Sequence changes in a minibinder against a guanylate cyclase domain-containing protein

The target was a guanylate cyclase domain-containing protein from Actinomycetes.

Target sequence: MTRGENFGRRLLVSMDAKSYGRADDQQQDAIQTGLLAVADAAAEHAGLVRSAWDRQSSGDGELAVLPLTEAEPRVVDDFVRELAAALTDHNYDLRPQSRLRLRVAIHHGVAIPAGNGYRGRGVVVVSRLVDSEPIRAALAAQNQANLAVILSKQVYTDTIVQRHTSLAHQEFRRVQVANKEFTEEAWLRLPGHDVHALDLTATAGGRRERTASEPRKPAEPTPTRPADVHIEFQREVTAPRSVFGISNRWD

Starting binder sequence: GLMQAMMNFIKALMELDKQMDVLQADFTEKNYLALEEKLEAFEKALEDWYEELEANGYDVFATVEDEVTDDMTFNFKFVMDIKPAPSN

This is the structural model for those sequences.
């Protein structure tokens, strides 16, 4: 049943390996093999059914669209914890330049089957998050970490703020993810490490456009600017409900 | 230039709004996918206009928020502030 009203929101997990430089085909295959092994082990230990995930390989990584039966808090908490453990085991006897180090993004959004993959805004958002400057900078700045995780606002709100996991909000750092010339908020964590100790200002953290994120008391740009242009557009579109529509019809 | 980028943005926003009307009238997967295409075109036009504004001495702050809720409601919000850049 794939009629137009059956598109839905899915949990999406994107995982990318940190690159140490140009990788040839054999090195890319080894990265993919290692990623599959640690992800499989983590999912098994977290009680998830990885074989049911719809997965697409992507460069040094993977995009997974999870079945509706997988619990979002278990993915955010248990799977991430077991992934960190599996990476530690995988890397135990490896030289630093051979270690597998992952960026992981988790988002819940619309993903619709198209061809042999998925399309939709959920895919765009999760891909943007995993490739964002904050998560790249965090993993680069903390060379002892094997894993960095970034949650979309929706996932953070629904799992951490709502206290559906064992994770404290202090383990996450709010970051701005730039999409070219505009931003969105996301929440960054480095399992086993203090994400707040990192200097992530490499993105010019005072960039005019993004500094509005905390000035609480913003209050007074010294000069009154002669002309400010403010544009706001807001819209809501709701699917009609069939039961409600039937009732109106016979009236 | 700056004027052309602004006109392209206005057109993209109008096309997005029209597609929202189409989706509201006939809420299907096809019409939603078309809406996402218009959203991407809108974001590109906004990026182009944003770049022209900065190149012409303006400070710009913009946010775009979109989501589909559990009850299949699409929400969209766009905010943009344009100010002359402070002298140095």
């Amino acid at each position: 049943m794939t009629r137009g009203e059956n598109f839905g929101r899915r949990l999406l997990v994107s995982m990318d390996a940190k690159s140490y430089g140009r990788a040839d085909d054999q090195q890319q295959d080894a990265i993919q093999t290692g990623l599959l092994a640690v992800a499989d082990a983590a999912a098994e230990h977290a009680g998830l059914v990885r074989s049911a995930w719809d997965r697409q390989s992507s460069g040094d990584g993977e995009l997974a669209v999870l079945p509706l039966t997988e619990a979002e808090p278990r993915v955010v908490d248990d799977f991430v914890r077991e992934l960190a453990a599996a990476l530690t085991d995988h890397n135990y006897d490896l030289r630093p330049q051979s270690r597998l180090r992952l960026r992981v993004a988790i988002h819940h959004g619309v993903a619709i089957p198209a061809g042999n993959g998925y399309r939709g805004r959920g895919v765009v958002v999760v891909s943007r998050l995993v490739d964002s400057e904050p998560i790249r900078a965090a993993l680069a700045a903390q060379n002892q970490a094997n894993l960095a995780v970034i949650l979309s606002k929706q996932v953070y709100t629904d799992t951490i703020v709502q206290r559906h996991t064992s994770l404290a909000h202090q383990e996450f750092r709010r970051v701005q993810v730039a999409n070219k010339e505009f931003t969105e908020e996301a929440w960054l964590r480095l399992p086993g490490h203090d994400v707040h100790a990192l200097d992530l200002t490499a993105t010019a953290g005072g960039r005019r456009e993004r500094t509005a994120s905390e000035p609480r008391k913003p209050a007074e740009p010294t000069p009154t600017r002669p002309a400010d242009v403010h544009i706001e557009f807001q819209r809501e579109v709701t699917a009609p409900r069939s039961v409600f529509g039937i009732s109106n019809r016979w009236d | 230039g700056l004027m052309q980028a602004m006109m392209n943005f206005i057109k993209a926003l109008m096309e997005l709004d029209k597609q929202m009307d189409v989706l509201q009238a006939d809420f299907t997967e096809k019409n939603y996918l078309a809406l996402e295409e218009k959203l991407e075109a809108f974001e590109k036009a906004l990026e182009d206009w944003y770049e022209e504004l900065e190149a012409n001495g303006y400070d710009v702050f913009a946010t775009v928020e979109d989501e589909v809720t559990d009850d299949m409601t699409f929400n969209f919000k766009f905010v943009m502030d344009i100010k002359p850049a402070p002298s140095n």

All structures and binding effects described here were predicted by computation, and none should be taken as an experimental measurement.

1. As for E29N, the binder ended up with far worse predicted binding than the starting design, which remained the baseline. Binder Glu29, at the beginning of helix 2, had rested against target Phe7 and Ile112. Asparagine is shorter and uncharged, but the mutant could not be placed reliably on the target, so its contacts offered no explanation.

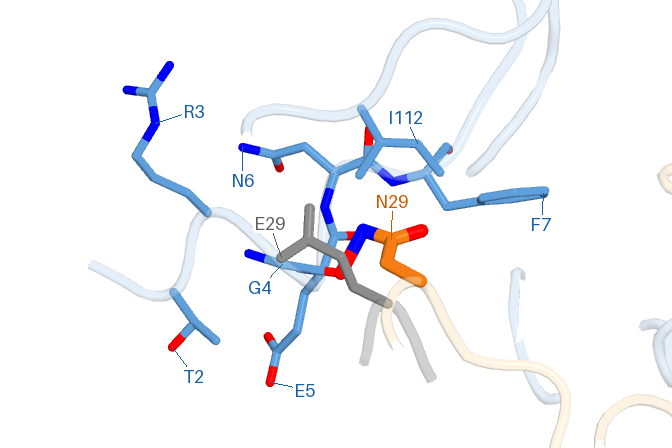
Binder change E29N near target Asn6, Phe7 and Ile112, with the old side chain gray, the new one orange and target residues blue. Each close-up shows one of several predicted models, with close polar atoms joined by dashes; the description keeps to bonds found in a majority of the models.

2. For this binder, T28Y+F78H was predicted to hinder binding severely, and the baseline stood. Binder Thr28, in a loop, had only grazed target Phe7, whereas binder Phe78 in strand 2 had lain against target Ile231 and Phe233. Polar histidine may suit that hydrophobic patch poorly, but no dependable complex emerged and neither change could be blamed alone.

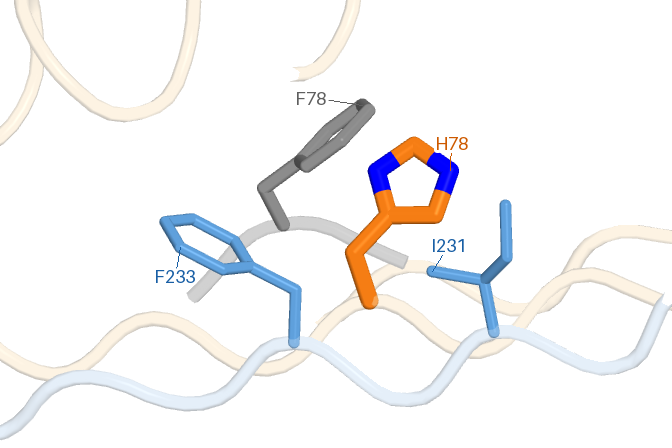
Binder change F78H beside target Ile231 and Phe233.

3. Y50R+F74Y probably left the binder holding the target more tightly, according to the prediction, and this mutant became the baseline. In binder helix 2, Arg50 kept the tyrosine's contact with target Glu181 and added a hydrogen bond to its backbone. In strand 2, binder Tyr74 paired with the backbone of target Val237, as phenylalanine had. Binder Glu65 also gained a salt bridge to target Lys153. A positive side chain plausibly suited the acidic Glu181, although the two changes were not separated.

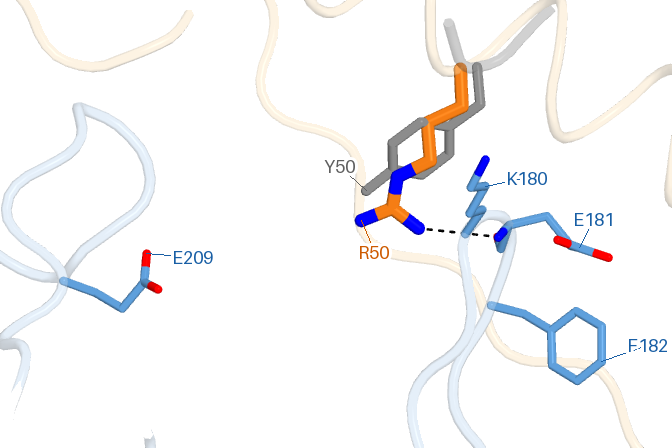
Binder change Y50R with target Lys180, Glu181 and Phe182.

4. Incorporating F27I+D66I was expected to reduce affinity sharply, and neither change was kept. Binder Phe27, in the loop between the helices, had touched target Phe7, Val237, Thr238 and Ala239, while binder Asp66 in strand 1 had formed a salt bridge with target Arg121. Isoleucine supplies neither a broad ring nor a charge. Either loss could have mattered, but the mutant's placement was too uncertain to tell.

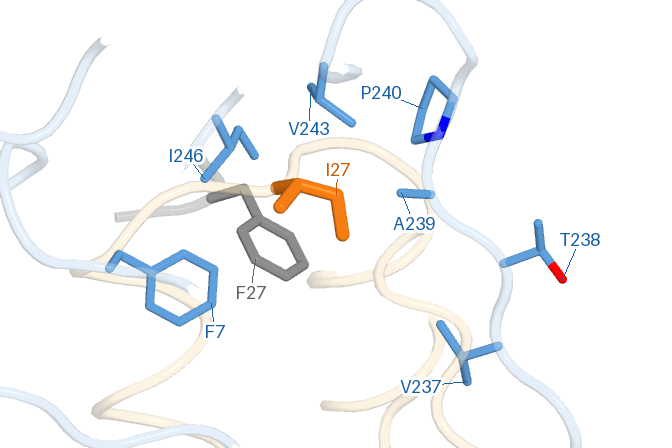
Binder change F27I among target Phe7, Val237, Thr238 and Ala239.

5. As for E29Q, modelled binding ended up far worse, leaving the baseline unchanged. Binder Glu29 had contacted target Ile112, whereas Gln29 met target Phe7 and Pro113 as the binder shifted position. Binder Tyr32 moved from target Phe7 and Val110 to Ile112, which binder Leu33 no longer touched. Glutamine is nearly the size of glutamate, so the carboxylate may have helped to position helix 2.

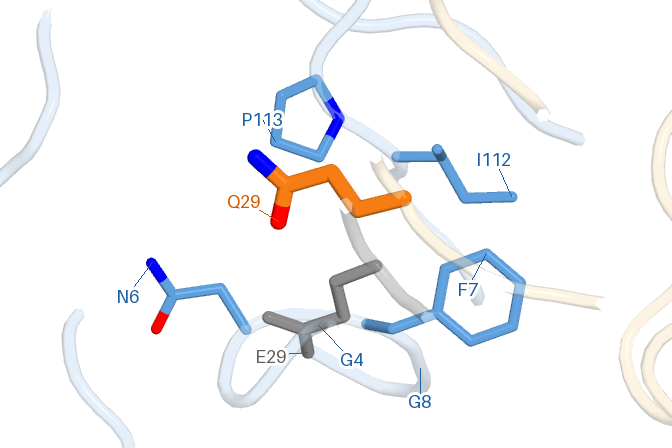
Binder change E29Q with target Phe7, Ile112 and Pro113.

6. For this binder, E37I+N88T hindered predicted binding and was set aside. Binder Glu37 in helix 2 had made a salt bridge to target Arg119, while Ile37 found no lasting partner. Position 88, at the binder's C-terminus, had no consistent target contact with either side chain. The lost charge pair seemed the likelier cause, though it was not tested alone.

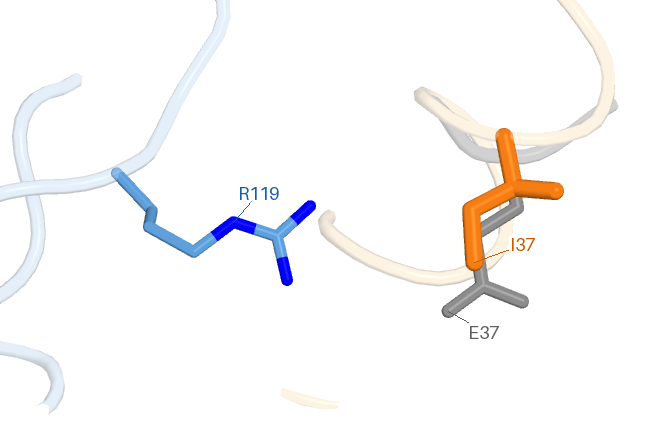
Binder change E37I beside target Arg119.

7. V68L probably left the binder gripping the target more tightly, as modelled, and it joined the baseline. In binder strand 1, Val68 had touched target Phe7, Arg9 and Val110. Leu68 retained Phe7 and Arg9, including a hydrogen bond from its backbone to Arg9, but lost Val110. The salt bridge from binder Glu37 to target Arg119 also disappeared. The longer side chain may have fitted more comfortably, but the contacts did not explain the gain.

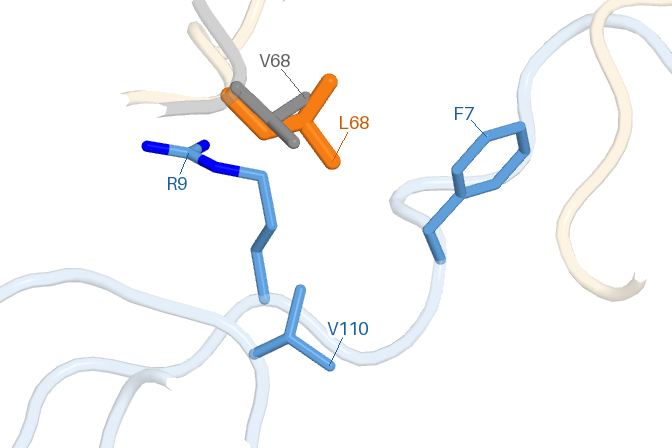
Binder change V68L with target Phe7, Arg9 and Val110.

8. Incorporating E36R was predicted to reduce affinity greatly, so the baseline kept glutamate. Binder Glu36 in helix 2 had sat against target Val110 and Arg121, hydrogen-bonding to the latter's backbone. Arg36 instead lay near the positive charge of target Arg119. The binder shifted, and its Tyr32, Leu33 and Leu39 each lost a contact. Repulsion and the missing hydrogen bond plausibly unseated the helix.

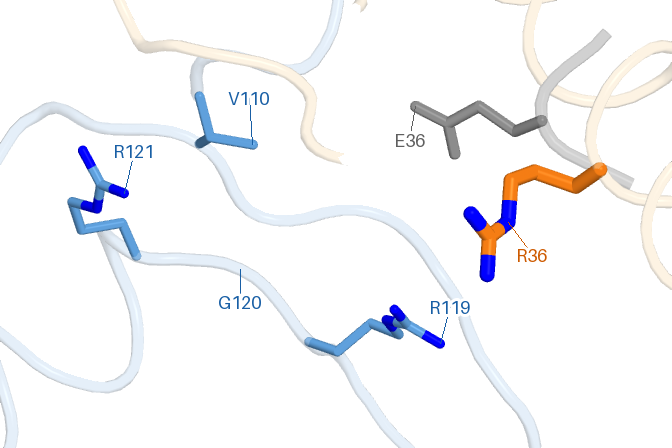
Binder change E36R near target Val110, Arg119, Gly120 and Arg121.

9. As for A62Y+V79H, the binder ended up with worse computed binding, and the pair was dropped. Binder Ala62 in strand 1 had nestled against target Phe182 and paired with the backbone of target Thr183. Tyr62 lost that pairing and scarcely reached Phe182. In strand 2, binder Val79 had leaned on target Glu232, whereas His79 only brushed it and Ile231. Tyrosine may have been too bulky, or the strand-favoring valine may have been missed.

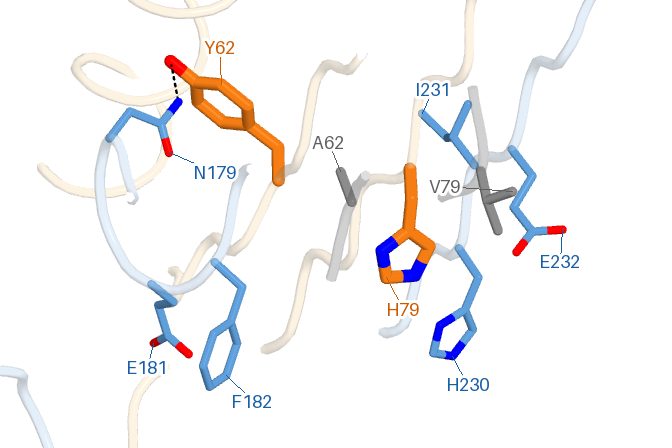
Binder changes A62Y+V79H with target Glu181, Phe182, Ile231 and Glu232.

10. For this binder, E29R was expected to hinder binding and was not carried forward. Binder Arg29 preserved the glutamate's contact with target Phe7 and also reached target Ile112, while binder Met72 lost touch with target Asn6. The extra contact apparently did not make up for replacing the carboxylate.

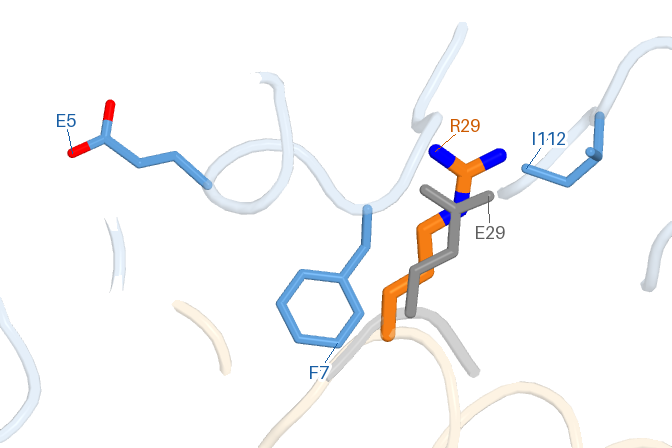
Binder change E29R near target Glu5, Phe7 and Ile112.

11. Y32I probably left the binder attached less tightly, by the prediction, and the baseline held. In binder helix 2, Ile32 touched target Phe7 and Val110 just as tyrosine had. Other contacts along the helix rearranged, however, and binder Glu43 lost its salt bridge to target Arg128. A flat aromatic ring may have seated the helix better than a branched side chain.

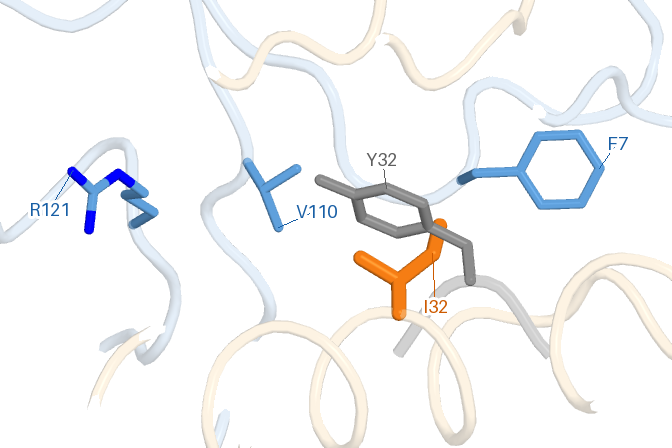
Binder change Y32I with target Phe7, Val110 and Arg121.

12. Incorporating E29Q, now into a baseline containing Leu68, reduced predicted affinity, and the change was rejected. Binder Gln29 touched target Phe7 as glutamate had, and binder Arg50 even gained a salt bridge to target Glu181. The contacts did not account for the decline, which was smaller than that seen for E29Q on the earlier baseline.

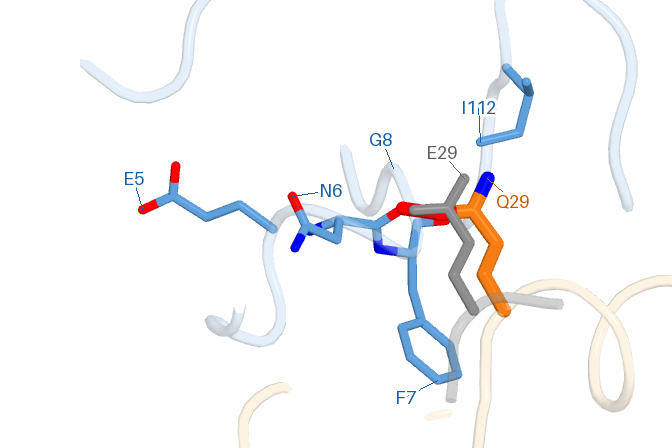
Binder change E29Q beside target Asn6, Phe7, Gly8 and Ile112.

13. As for E47G, the binder ended up binding better in the prediction, and the mutant became the baseline. Binder Glu47 in helix 2 had touched target Lys180 but also lay close to the negative charge of target Glu181. Gly47 made only faint contact with Glu181, and binder Glu43 no longer sat close to that charge. Relief of repulsion may have outweighed glycine's usual cost to helix stability.

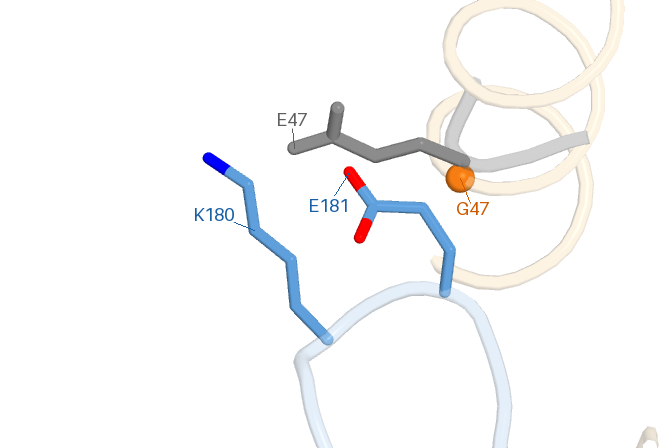
Binder change E47G near target Lys180 and Glu181.

14. For this binder, F27I+F78Y hindered modelled binding, so both phenylalanines stayed. Binder Ile27 kept the ring's other partners but lost target Val237. Binder Tyr78 maintained backbone pairing with target Phe233 yet no longer packed against it or Ile231. Farther along strand 2, binder Met80 and Ile82 lost their packing with target Ile231 and Val229, respectively. Both sites appeared to lose hydrophobic contact, and their shares of the cost remained unresolved.

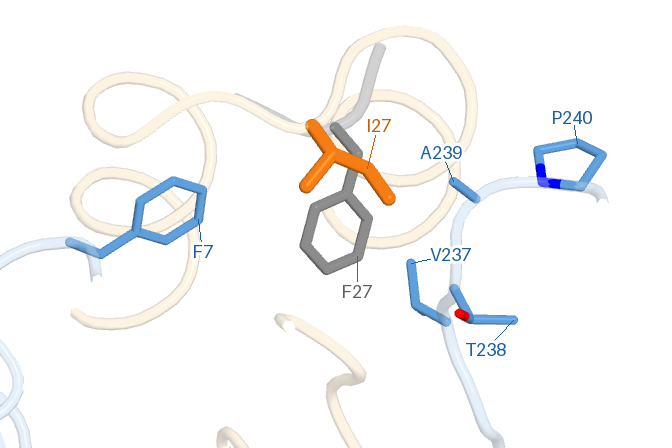
Binder change F27I with target Phe7, Val237, Thr238 and Ala239.

15. E29I probably left the binder holding on far less tightly, as computed, and the baseline was retained. Binder Ile29 added target Asn6 and Ile112 to the existing Phe7 contact. Elsewhere, binder Glu43 lost its salt bridge to target Arg128, and binder Ala62 lost contact with target Phe182. Every replacement at position 29 had removed a carboxylate, suggesting that this group mattered, although no salt bridge to the target explained why.

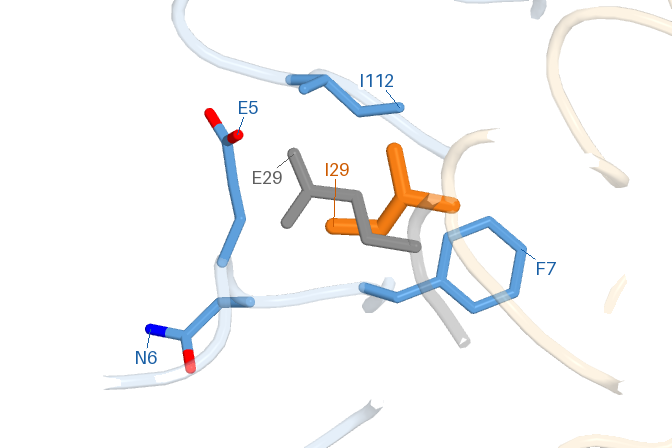
Binder change E29I near target Asn6, Phe7 and Ile112.

The best design overall was mutant 13, carrying E47G+Y50R+V68L+F74Y. It was predicted to bind far better than the starting design, with a confidently modelled interface.

Final binder sequence: GLMQAMMNFIKALMELDKQMDVLQADFTEKNYLALEEKLEAFEKALGDWREELEANGYDVFATVEDELTDDMTYNFKFVMDIKPAPSN

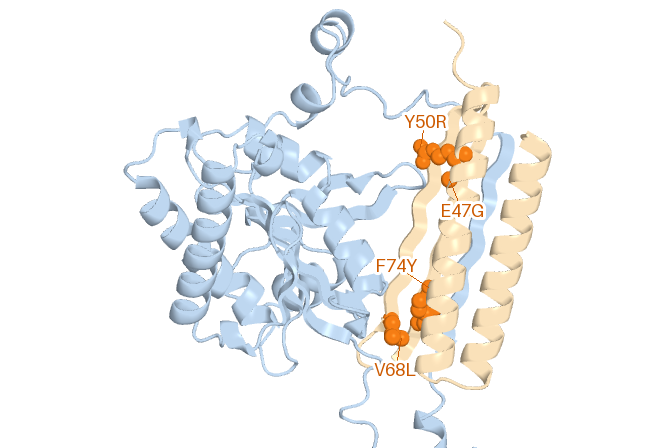
The whole final complex, with the target pale blue, the binder pale orange and the side chains that differ from the start as orange spheres.

Against this target, the predictions favored a binder whose strand 2, from Met72 to Ile82, paired with the target backbone between Asp228 and Ala239. Hydrophobic side chains accompanied that pairing, with binder Phe78 against target Ile231 and Phe233, and binder Phe27 against target Phe7 and Val237. Around target Phe7, the preferred binder residues were glutamate at 29, aromatic tyrosine at 32 and leucine at 68.

The favored charges followed the local target surface. Acidic binder residues at 36, 43 and 66 faced target Arg121, with Glu43 also reaching target Arg128. Near target Glu181, the predictions preferred glycine to glutamate at binder position 47 and favored Arg50, though that was tested only together with Tyr74. They argued against replacing binder Glu29, placing a positive charge at 36 or exchanging the ring at 32 for isoleucine. Paired changes also cautioned, less conclusively, against bulk at 62, polar rings at 78 or 79, and isoleucine at 27, 37 or 66.